Q: The target is histidinol-phosphatase.

Target sequence: MQLAIFDLDNTLIGGDSDHAWGEFLVQHEHVDGERYRSANDRFYQDYQRGELDIFAYLEFALEPLAQLSRGQLNNLHREFMQEVVSEIWLPRAEELISRHRRQGHHIMIITATNRFVVEPIAERLGVDSLLATEPEEVEGRFTGKVVGHPCYQGGKVVRLHQWLEQNPGFAGDEKWFYSDSINDLPLLQEVDHPVAVDPCPRLQAEAEKRGWPIISLRD

Starting minibinder: MTDDEIVDLALERATDPGGVIKLPDGRRAVIDRSPGPDTFDLYLLSADPSRPSPVPLRRFRRR

Here is the predicted structure of the unmutated complex.
Amino acid sequence: MQLAIFDLDNTLIGGDSDHAWGEFLVQHEHVDGERYRSANDRFYQDYQRGELDIFAYLEFALEPLAQLSRGQLNNLHREFMQEVVSEIWLPRAEELISRHRRQGHHIMIITATNRFVVEPIAERLGVDSLLATEPEEVEGRFTGKVVGHPCYQGGKVVRLHQWLEQNPGFAGDEKWFYSDSINDLPLLQEVDHPVAVDPCPRLQAEAEKRGWPIISLRD
Amino acid sequence: MTDDEIVDLALERATDPGGVIKLPDGRRAVIDRSPGPDTFDLYLLSADPSRPSPVPLRRFRRR
């Protein structure tokens, strides 16, 4: 069975859910406002440059999850879906997913953003599987730590191949990967059908050099 | 080719954020960040569809 694999942020939605979640926490006063916003923006700039220290970022991003109960987090995330995610929803992303589903492809999201932030988004998109960065959870609370390999850069290749070992029906079959970001170059190089979607300048240059299709899901 | 030579070549050919690295012997490698300051894992990609998991070769520091 073929895999249709998608990055989420700035690919299937018109913004970055991880950065937007941090800003949402600032606006709802769940973190120290200006210091948190400044750090959140700096990490996002590092990400855009392909220079993010993913473990330093995860320590920062996961800490507030450890400070709140799951009930509080679930309520905040419902508001986040209504106030933020709704404004960056892309109807053309749903069309693209539907096209692959009609061809009998397995629909997968692979994302560096942690599962707590992205799981409700992936559910609304109706994907078959989600490979996300996994926040550690003990007795129903987040610890602020990460489990296993973050789905970032080369880590996406590692995480996909580990998934294929547990799902052997897909290992020899064709794979598609859609992404906007130069950070996804390792996985784009590994699939049969790499596609640049609304790419950052560095990925656009690579896609042009390599002859990869460039598409837009915006407008 | 020694493991140290493979690591040196991987560092020379890897771009930030890093791509798949083609080795002179035809193998492919990928770099994944690991916990710790400037610490990375180098993996060799498998050519065997029945065992697709990447094979860890070396943990190293980039200075």
């Amino acid at each position: 069975m073929q895999l249709a694999i998608f990055d989420l942020d700035n690919t299937l939605i018109g913004g970055d859910s991880d950065h937007a979640w941090g800003e949402f926490l600032v606006q709802h006063e769940h973190v120290d406002g200006e210091r948190y916003r400044s750090a959140n923006d700096r990490f996002y700039q590092d990400y855009q440059r392909g220079e993010l220290d993913i473990f330093a970022y995860l320590e920062f991003a996961l800490e507030p999850l450890a400070q709140l109960s799951r009930g509080q987090l679930n309520n905040l995330h419902r508001e986040f879906m209504q106030e933020v995610v709704s404004e960056i929803w892309l109807p053309r992303a749903e069309e693209l997913i539907s096209r692959h589903r009609r061809q009998g492809h397995h629909i997968m999201i692979i994302t560096a953003t942690n599962r707590f932030v992205v799981e409700p988004i992936a559910e609304r998109l109706g994907v078959d599987s989600l490979l996300a960065t996994e926040p550690e959870e003990v007795e129903g609370r987040f610890t602020g730590k990460v489990v296993g390999h973050p789905c970032y850069q080369g880590g996406k290749v590692v995480r996909l191949h580990q998934w294929l070992e547990q799902n052997p029906g897909f290992a020899g079959d064709e794979k598609w990967f859609y992404s906007d970001s130069i950070n996804d170059l390792p996985l784009l190089q590994e699939v049969d059908h790499p596609v640049a979607v609304d790419p950052c300048p560095r990925l656009q240059a690579e896609a042009e050099k390599r002859g990869w299709p460039i598409i837009s899901l915006r407008d | 080719m020694t493991d140290d030579e493979i690591v040196d070549l991987a560092l020379e050919r890897a771009t930030d954020p890093g791509g798949v690295i083609k080795l002179p012997d035809g193998r492919r490698a990928v770099i994944d960040r690991s916990p710790g300051p400037d610490t990375f894992d180098l993996y060799l990609l498998s050519a065997d569809p029945s065992r697709p998991s990447p094979v860890p070769l070396r943990r190293f520091r980039r200075r």

A: All the structures and binding effects discussed here come from computation, not measurement.

Q: The first design is Tyr43Phe+Phe60Ala. Binder Tyr43, on strand 3, rests against target His149 and Val158, while Phe60, on strand 4, has no lasting contact with the target. Is the pair an upgrade over the starting baseline?

A: No, it's a predicted downgrade. Phe43 keeps the same partners and Ala60 finds none, but binder Arg33 loses its salt bridge to target Asp53 and its packing with Asp53 and Ile54. Removing the ring at position 60 may unsettle the binder's sheet, though the swaps aren't separated here.

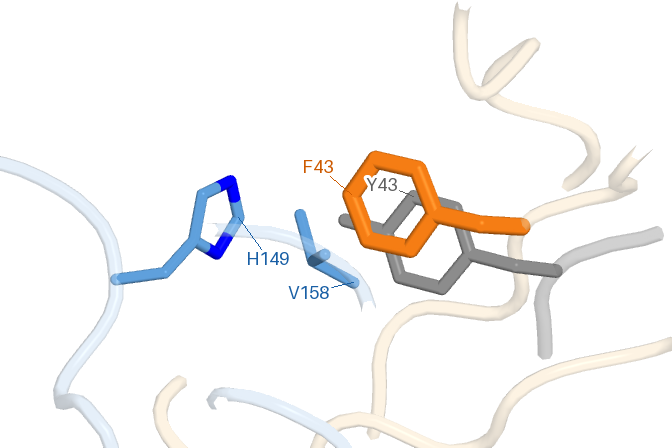
Tyr43Phe beside target His149 and Val158, with the old side chain gray, the new one orange and target residues blue. Dashes in these pictures mark polar contacts in a single prediction; the description keeps to bonds found in a majority of the models.

Q: Binder Arg33, on strand 2, lies against target Asp53, Ile54 and Phe55 and pairs with the charge of Asp53. Does Arg33Gln+Tyr43Phe make this a weaker binder?

A: No, a stronger one by prediction, and it becomes the baseline. Gln33 hydrogen-bonds to the backbone of target Leu52 and Ile54 and still touches Ile54, while Phe43 keeps the tyrosine's partners. A neutral amide plausibly suits this exposed backbone, but the gain belongs to the pair.

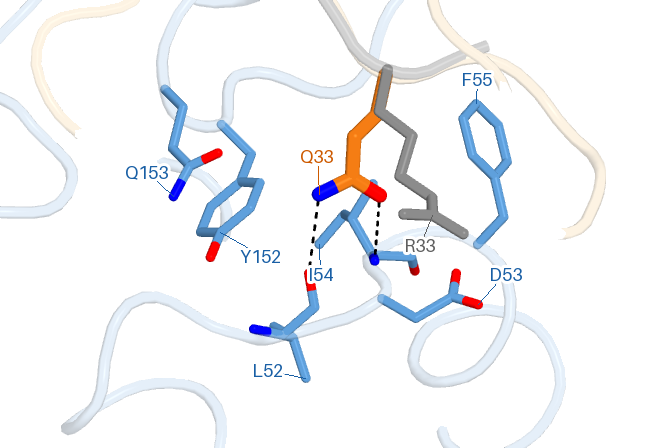
Arg33Gln with target Leu52, Asp53, Ile54, Phe55, Tyr152 and Gln153.

Q: Ser53, in a binder loop, hydrogen-bonds to target Glu165. Does the Ser53Asp design bind more tightly than the baseline?

A: No; predicted binding is weaker. The hydrogen bond goes, and binder Pro52 loses touch with target Leu164. The likely trouble is that the short aspartate holds its negative charge close to that of Glu165.

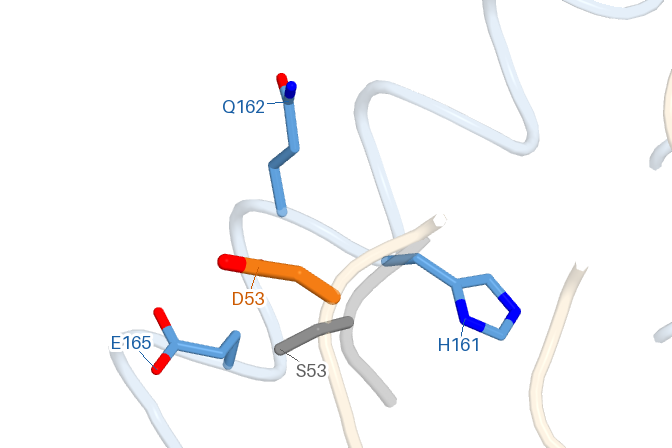
Ser53Asp near target His161, Gln162 and Glu165.

Q: Binder Ser50, also in a loop, only grazes target Ala171. Is Ser50Arg+Ser53Asp, which again replaces the serine bonded to target Glu165, an upgrade?

A: No, it's computed to be a downgrade. Arg50 reaches target Gly172 and binder Pro17 gains contact with target Asn183, but Asp53 still sits by Glu165. The added contacts apparently don't make up for that.

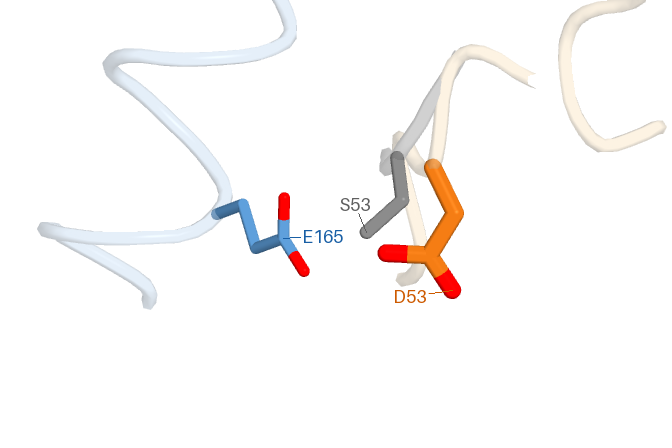
The Ser53Asp swap of this pair, with target Glu165.

Q: Ser50Arg+Val55Ile changes the serine near target Ala171 and a strand 4 valine with no regular target partner. Does it weaken the binder?

A: No, modelled binding is about unchanged, so the baseline stays. Neither new side chain settles against the target, which fits the flat result.

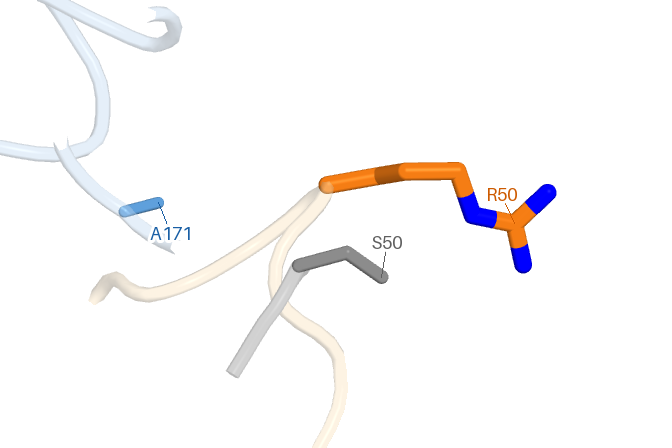
Ser50Arg with target Ala171.

Q: Binder Leu45, on strand 3, leans on target His161. Does the Leu45Tyr design bind more tightly?

A: No; binding is predicted to be far weaker. No reliable bound arrangement emerges, so the tyrosine's contacts are unknown. One inference is that its long, rigid ring doesn't fit where leucine meets the target helix.

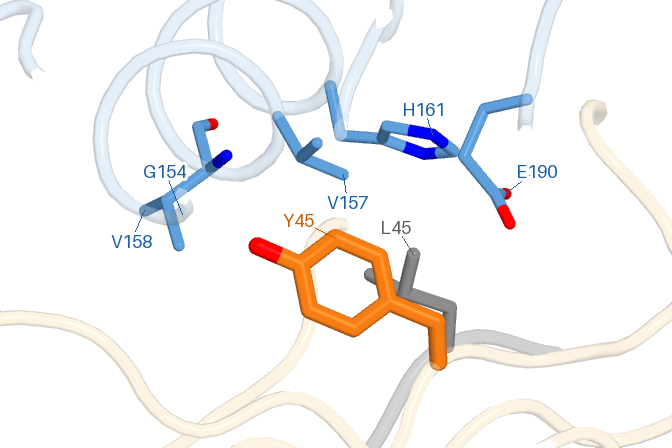
Leu45Tyr laid onto the baseline's pose, with target Gly154, Val157, Val158, His161 and Glu190.

Q: Pro17, in a binder loop, touches target Ile182. Is Pro17Leu an upgrade over the baseline?

A: No, it's a sideways move in the predictions and isn't kept. Leu17 also touches Ile182, while binder Arg28 loses its packing against target Glu190. One nonpolar contact seems simply to replace another.

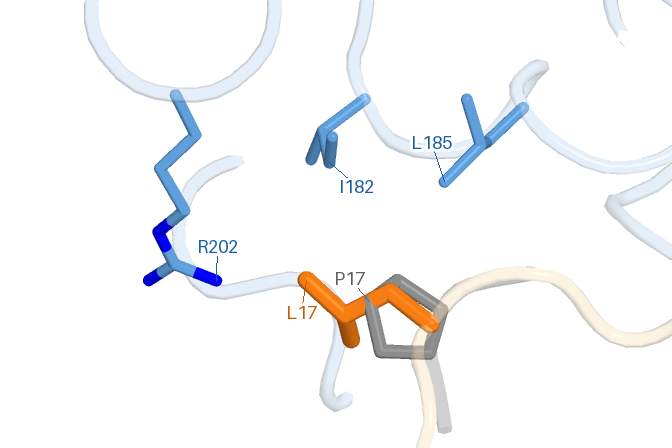
Pro17Leu near target Ile182, Leu185 and Arg202.

Q: On binder strand 2, Arg28 packs against target Glu190 and forms a salt bridge with it, and Gln33 bonds to the backbone of target Leu52 and Ile54. Does Arg28Lys+Gln33Met make a weaker binder?

A: Yes, weaker as modelled. Lys28 keeps the salt bridge but not the packing. Met33 contacts target Ile54 and Tyr152, but can't supply the amide's hydrogen bonds. Either loss, or both, could account for the decline.

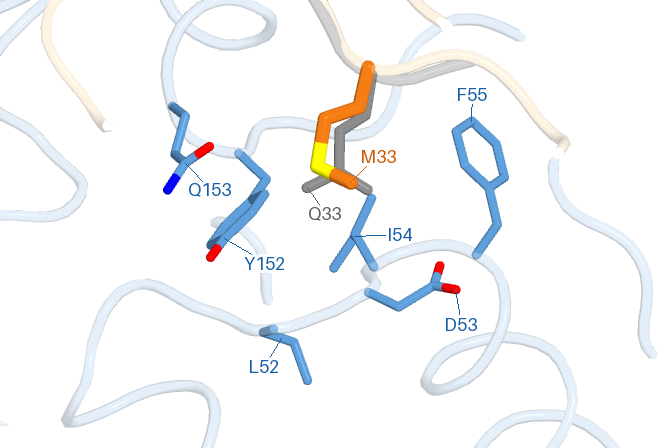
Gln33Met with target Leu52, Asp53, Ile54, Phe55, Tyr152 and Gln153.

Q: What about Val55Ile alone, at the binder position on strand 4 that lacks a target partner? Does that bind more tightly?

A: Yes, it's predicted to, and Ile55 joins Gln33 and Phe43 in the baseline. The contacts don't explain why: Ile55 has no persistent partner either, and binder Val20 loses contact with target Glu190. The larger side chain might steady the binder's own sheet. The result also suggests that Ser50Arg cancels this benefit when the two are combined.

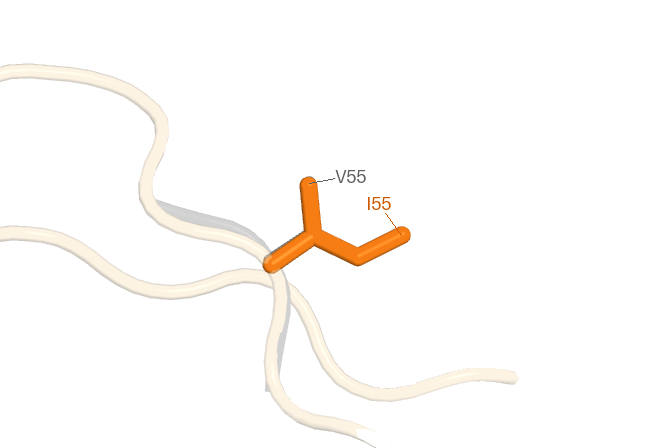
Val55Ile, with no target residue close enough to be drawn.

Q: Binder Pro17 still meets target Ile182, and Ser50 brushes target Ala171. Is Pro17Leu+Ser50Arg an upgrade on this baseline?

A: No, the prediction is a downgrade. Leu17 keeps the Ile182 contact and Arg50 finds no firm hold. Binder Val20 regains target Glu190, while binder Pro52 parts from Ala171. The loops may be shifting, but this design can't say which swap is responsible.

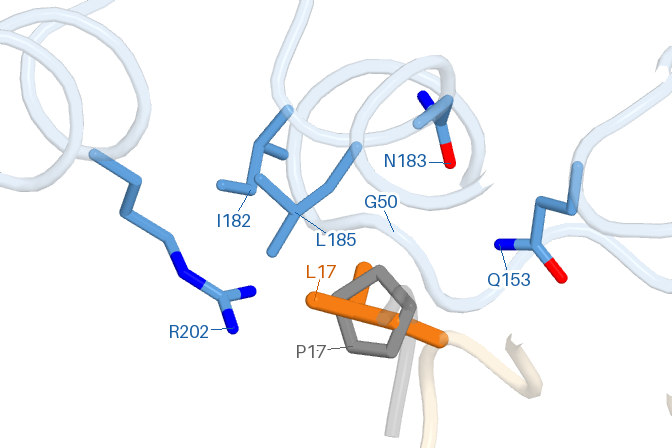
Pro17Leu with target Gly50, Gln153, Ile182, Asn183, Leu185 and Arg202.

Q: Binder Ser53 now both packs against target Glu165 and hydrogen-bonds to it. Does Ser53Asp weaken binding in this setting?

A: Yes, it's expected to be weaker. Asp53 again brings a like charge close to Glu165, and the binder's flanking prolines lose contacts, Pro52 with target Glu165 and Pro54 with target Gln162. Repulsion at such short range probably nudges the loop off the helix.

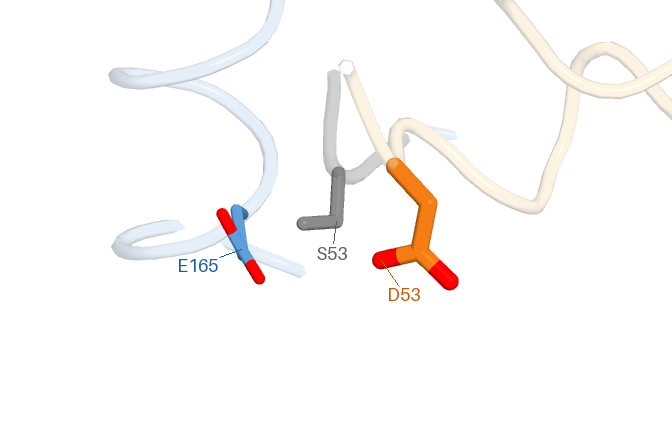
Ser53Asp beside target Glu165.

Q: Does Pro17Leu by itself, replacing the proline against target Ile182, bind more tightly than the baseline that carries Ile55?

A: No; computed binding is weaker. Leu17 reaches target Leu185 as well as Ile182, and binder Val20 regains target Glu190, so lost contacts aren't the explanation. Proline's rigidity may help shape the loop, though its value would have to depend on context, since the same swap is neutral on the earlier baseline.

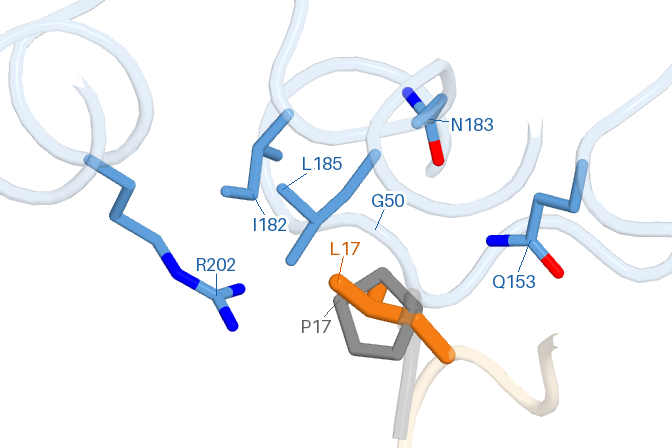
Pro17Leu alone, among target Gly50, Gln153, Ile182, Asn183, Leu185 and Arg202.

Q: Binder Ile31, on strand 2, just skims target Gly154, and Arg58, on strand 4, has no sustained target contact. Is Ile31Val+Arg58Leu an upgrade?

A: No, it's a large predicted downgrade. The swapped positions engage the target as little as before, yet contacts shift elsewhere. Binder Pro17, Arg28 and Pro52 lose packing with target Ile182, Glu190 and Ala171, respectively, while binder Val20, Leu45 and Pro54 gain it with target Glu190, Val157 and Val158. That suggests a change in the binder's shape or seating, which can't be pinned on either swap.

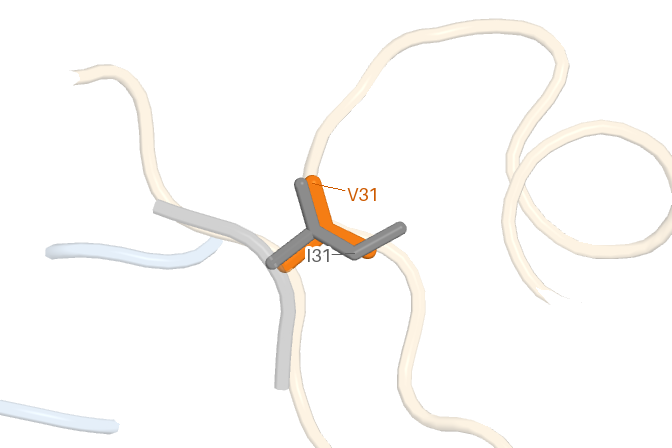
Ile31Val, with no target residue near enough to show.

Q: Leu9, in the binder's first helix, has no stable target contact, and Ser50 lightly touches target Ala171. Does Leu9Ala+Ser50Arg make a weaker binder?

A: No, predicted binding is much the same, and the baseline stands. Ala9 has no target partner and Arg50 only grazes target Glu165. Binder Val20 gains a backbone hydrogen bond to target Gln189 and packs with Gln189 and Glu190, while binder Arg28, Val30 and Leu45 lose packing with target Glu190, Gly154 and His161. The gains and losses may balance.

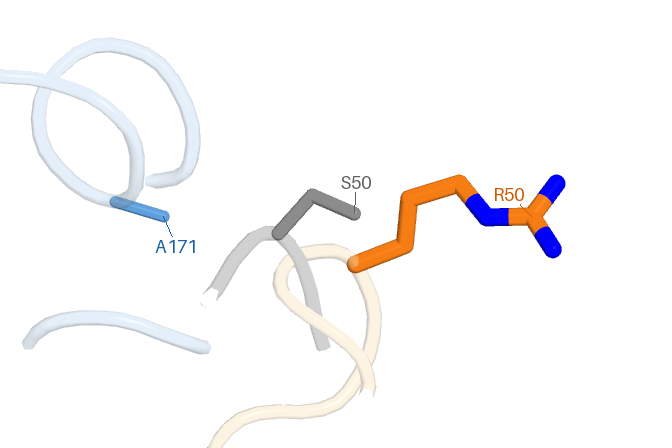
The Ser50Arg swap of this pair, with target Ala171.

Q: Pro35, in a binder loop, sits against target Phe55, and Ser53 bonds to target Glu165. Does Pro35Leu+Ser53Thr bind more tightly?

A: No; modelled binding is far weaker, and the complex is too uncertain to read contacts from. Losing proline's constraint could loosen one loop, or threonine's branch could crowd the other, but neither idea is tested alone.

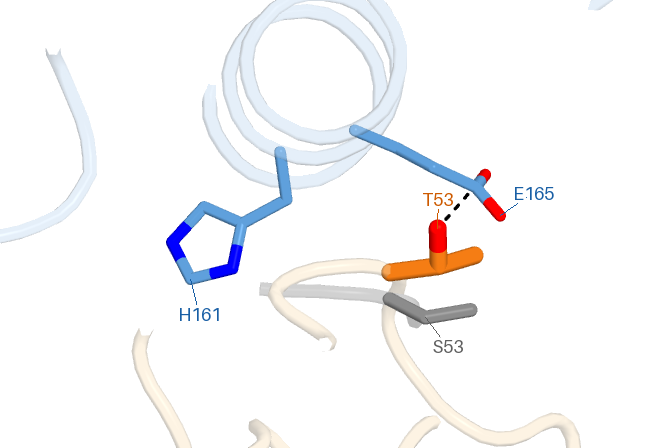
Ser53Thr with target His161 and Glu165.

Q: Is Ser53Glu an upgrade? It replaces the same binder serine that packs and hydrogen-bonds with target Glu165.

A: Yes, it's a predicted upgrade and becomes the baseline. Glu53 packs against Glu165 without the hydrogen bond, and binder Val20 regains target Glu190. Glutamate carries the same charge as aspartate, so charge alone can't decide this position. Its extra methylene probably lets it touch Glu165 while holding the carboxylate farther away.

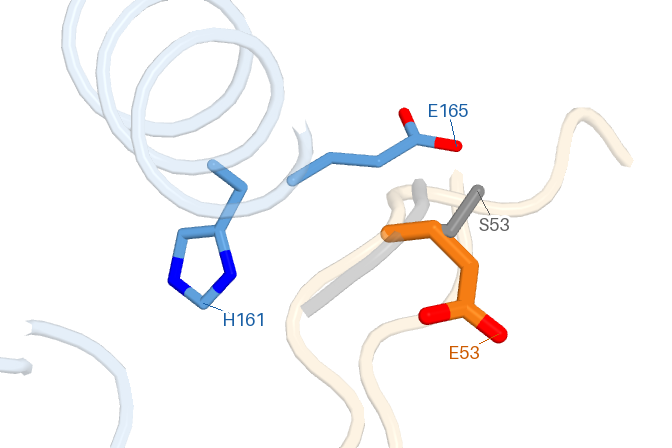
Ser53Glu with target His161 and Glu165.

Q: Thr15, in a binder loop, makes no consistent contact with the target. Does Thr15Glu make the binder weaker?

A: Yes, far weaker by prediction, so it isn't kept. Glu15 has no consistent partner either. Binder Leu45 gains target Val157 and binder Pro52 loses target Ala171, which hardly explains so large a drop. The threonine may support the loop's shape.

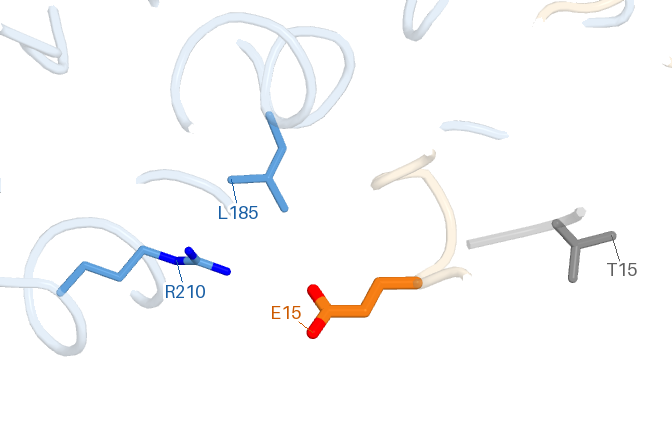
Thr15Glu, with the old binder laid onto the new pose, near target Leu185 and Arg210.

Q: Which design comes out best overall?

A: The one carrying Arg33Gln+Tyr43Phe+Ser53Glu+Val55Ile. It is predicted to bind far better than the start, and its interface is modelled with confidence.

Final sequence: MTDDEIVDLALERATDPGGVIKLPDGRRAVIDQSPGPDTFDLFLLSADPSRPEPIPLRRFRRR

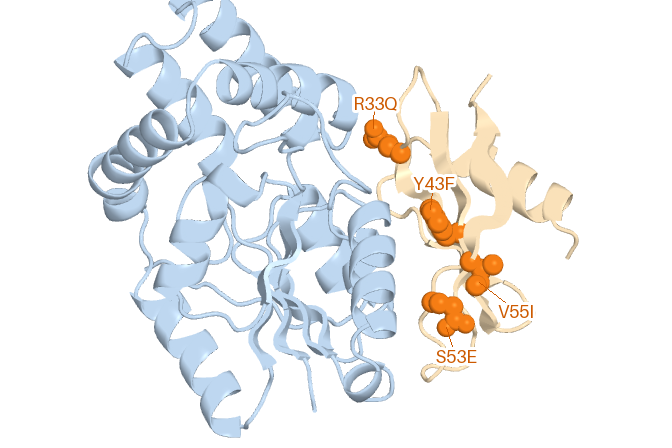
The whole final complex, with the target pale blue, the binder pale orange and side chains that differ from the start as orange spheres.

Q: So what does this target want from a binder?

A: The predictions favor a mostly nonpolar sheet face against the target helix that includes Gly154 and His161. Binder Val30 meets target Gly154 and Val157, Phe43 meets His149 and Val158, and Leu45 meets His161. Around them, binder Pro17 covers target Ile182, Val20 covers Pro186 and Glu190, and Pro35 covers Phe55.

They also favor well-placed polar groups: binder Asp32 bonding to target His149 and the Gly155 backbone, Gln33 to the backbone of Leu52 and Ile54, and Arg28 pairing with Glu190. Farther along the helix, binder Pro52 and Pro54 hold target His161 and its neighbors, and position 53 prefers glutamate to serine, and serine to aspartate. Isoleucine is favored at binder position 55 despite having no target partner.

The predictions argue against aspartate at binder position 53, tyrosine at 45 and glutamate at 15, and show no benefit from leucine at 17 or from designs with arginine at 50. They also disfavor Arg28Lys+Gln33Met, Ile31Val+Arg58Leu, Pro35Leu+Ser53Thr and Tyr43Phe+Phe60Ala as pairs. A residue that hardly touches the target is not necessarily free to change.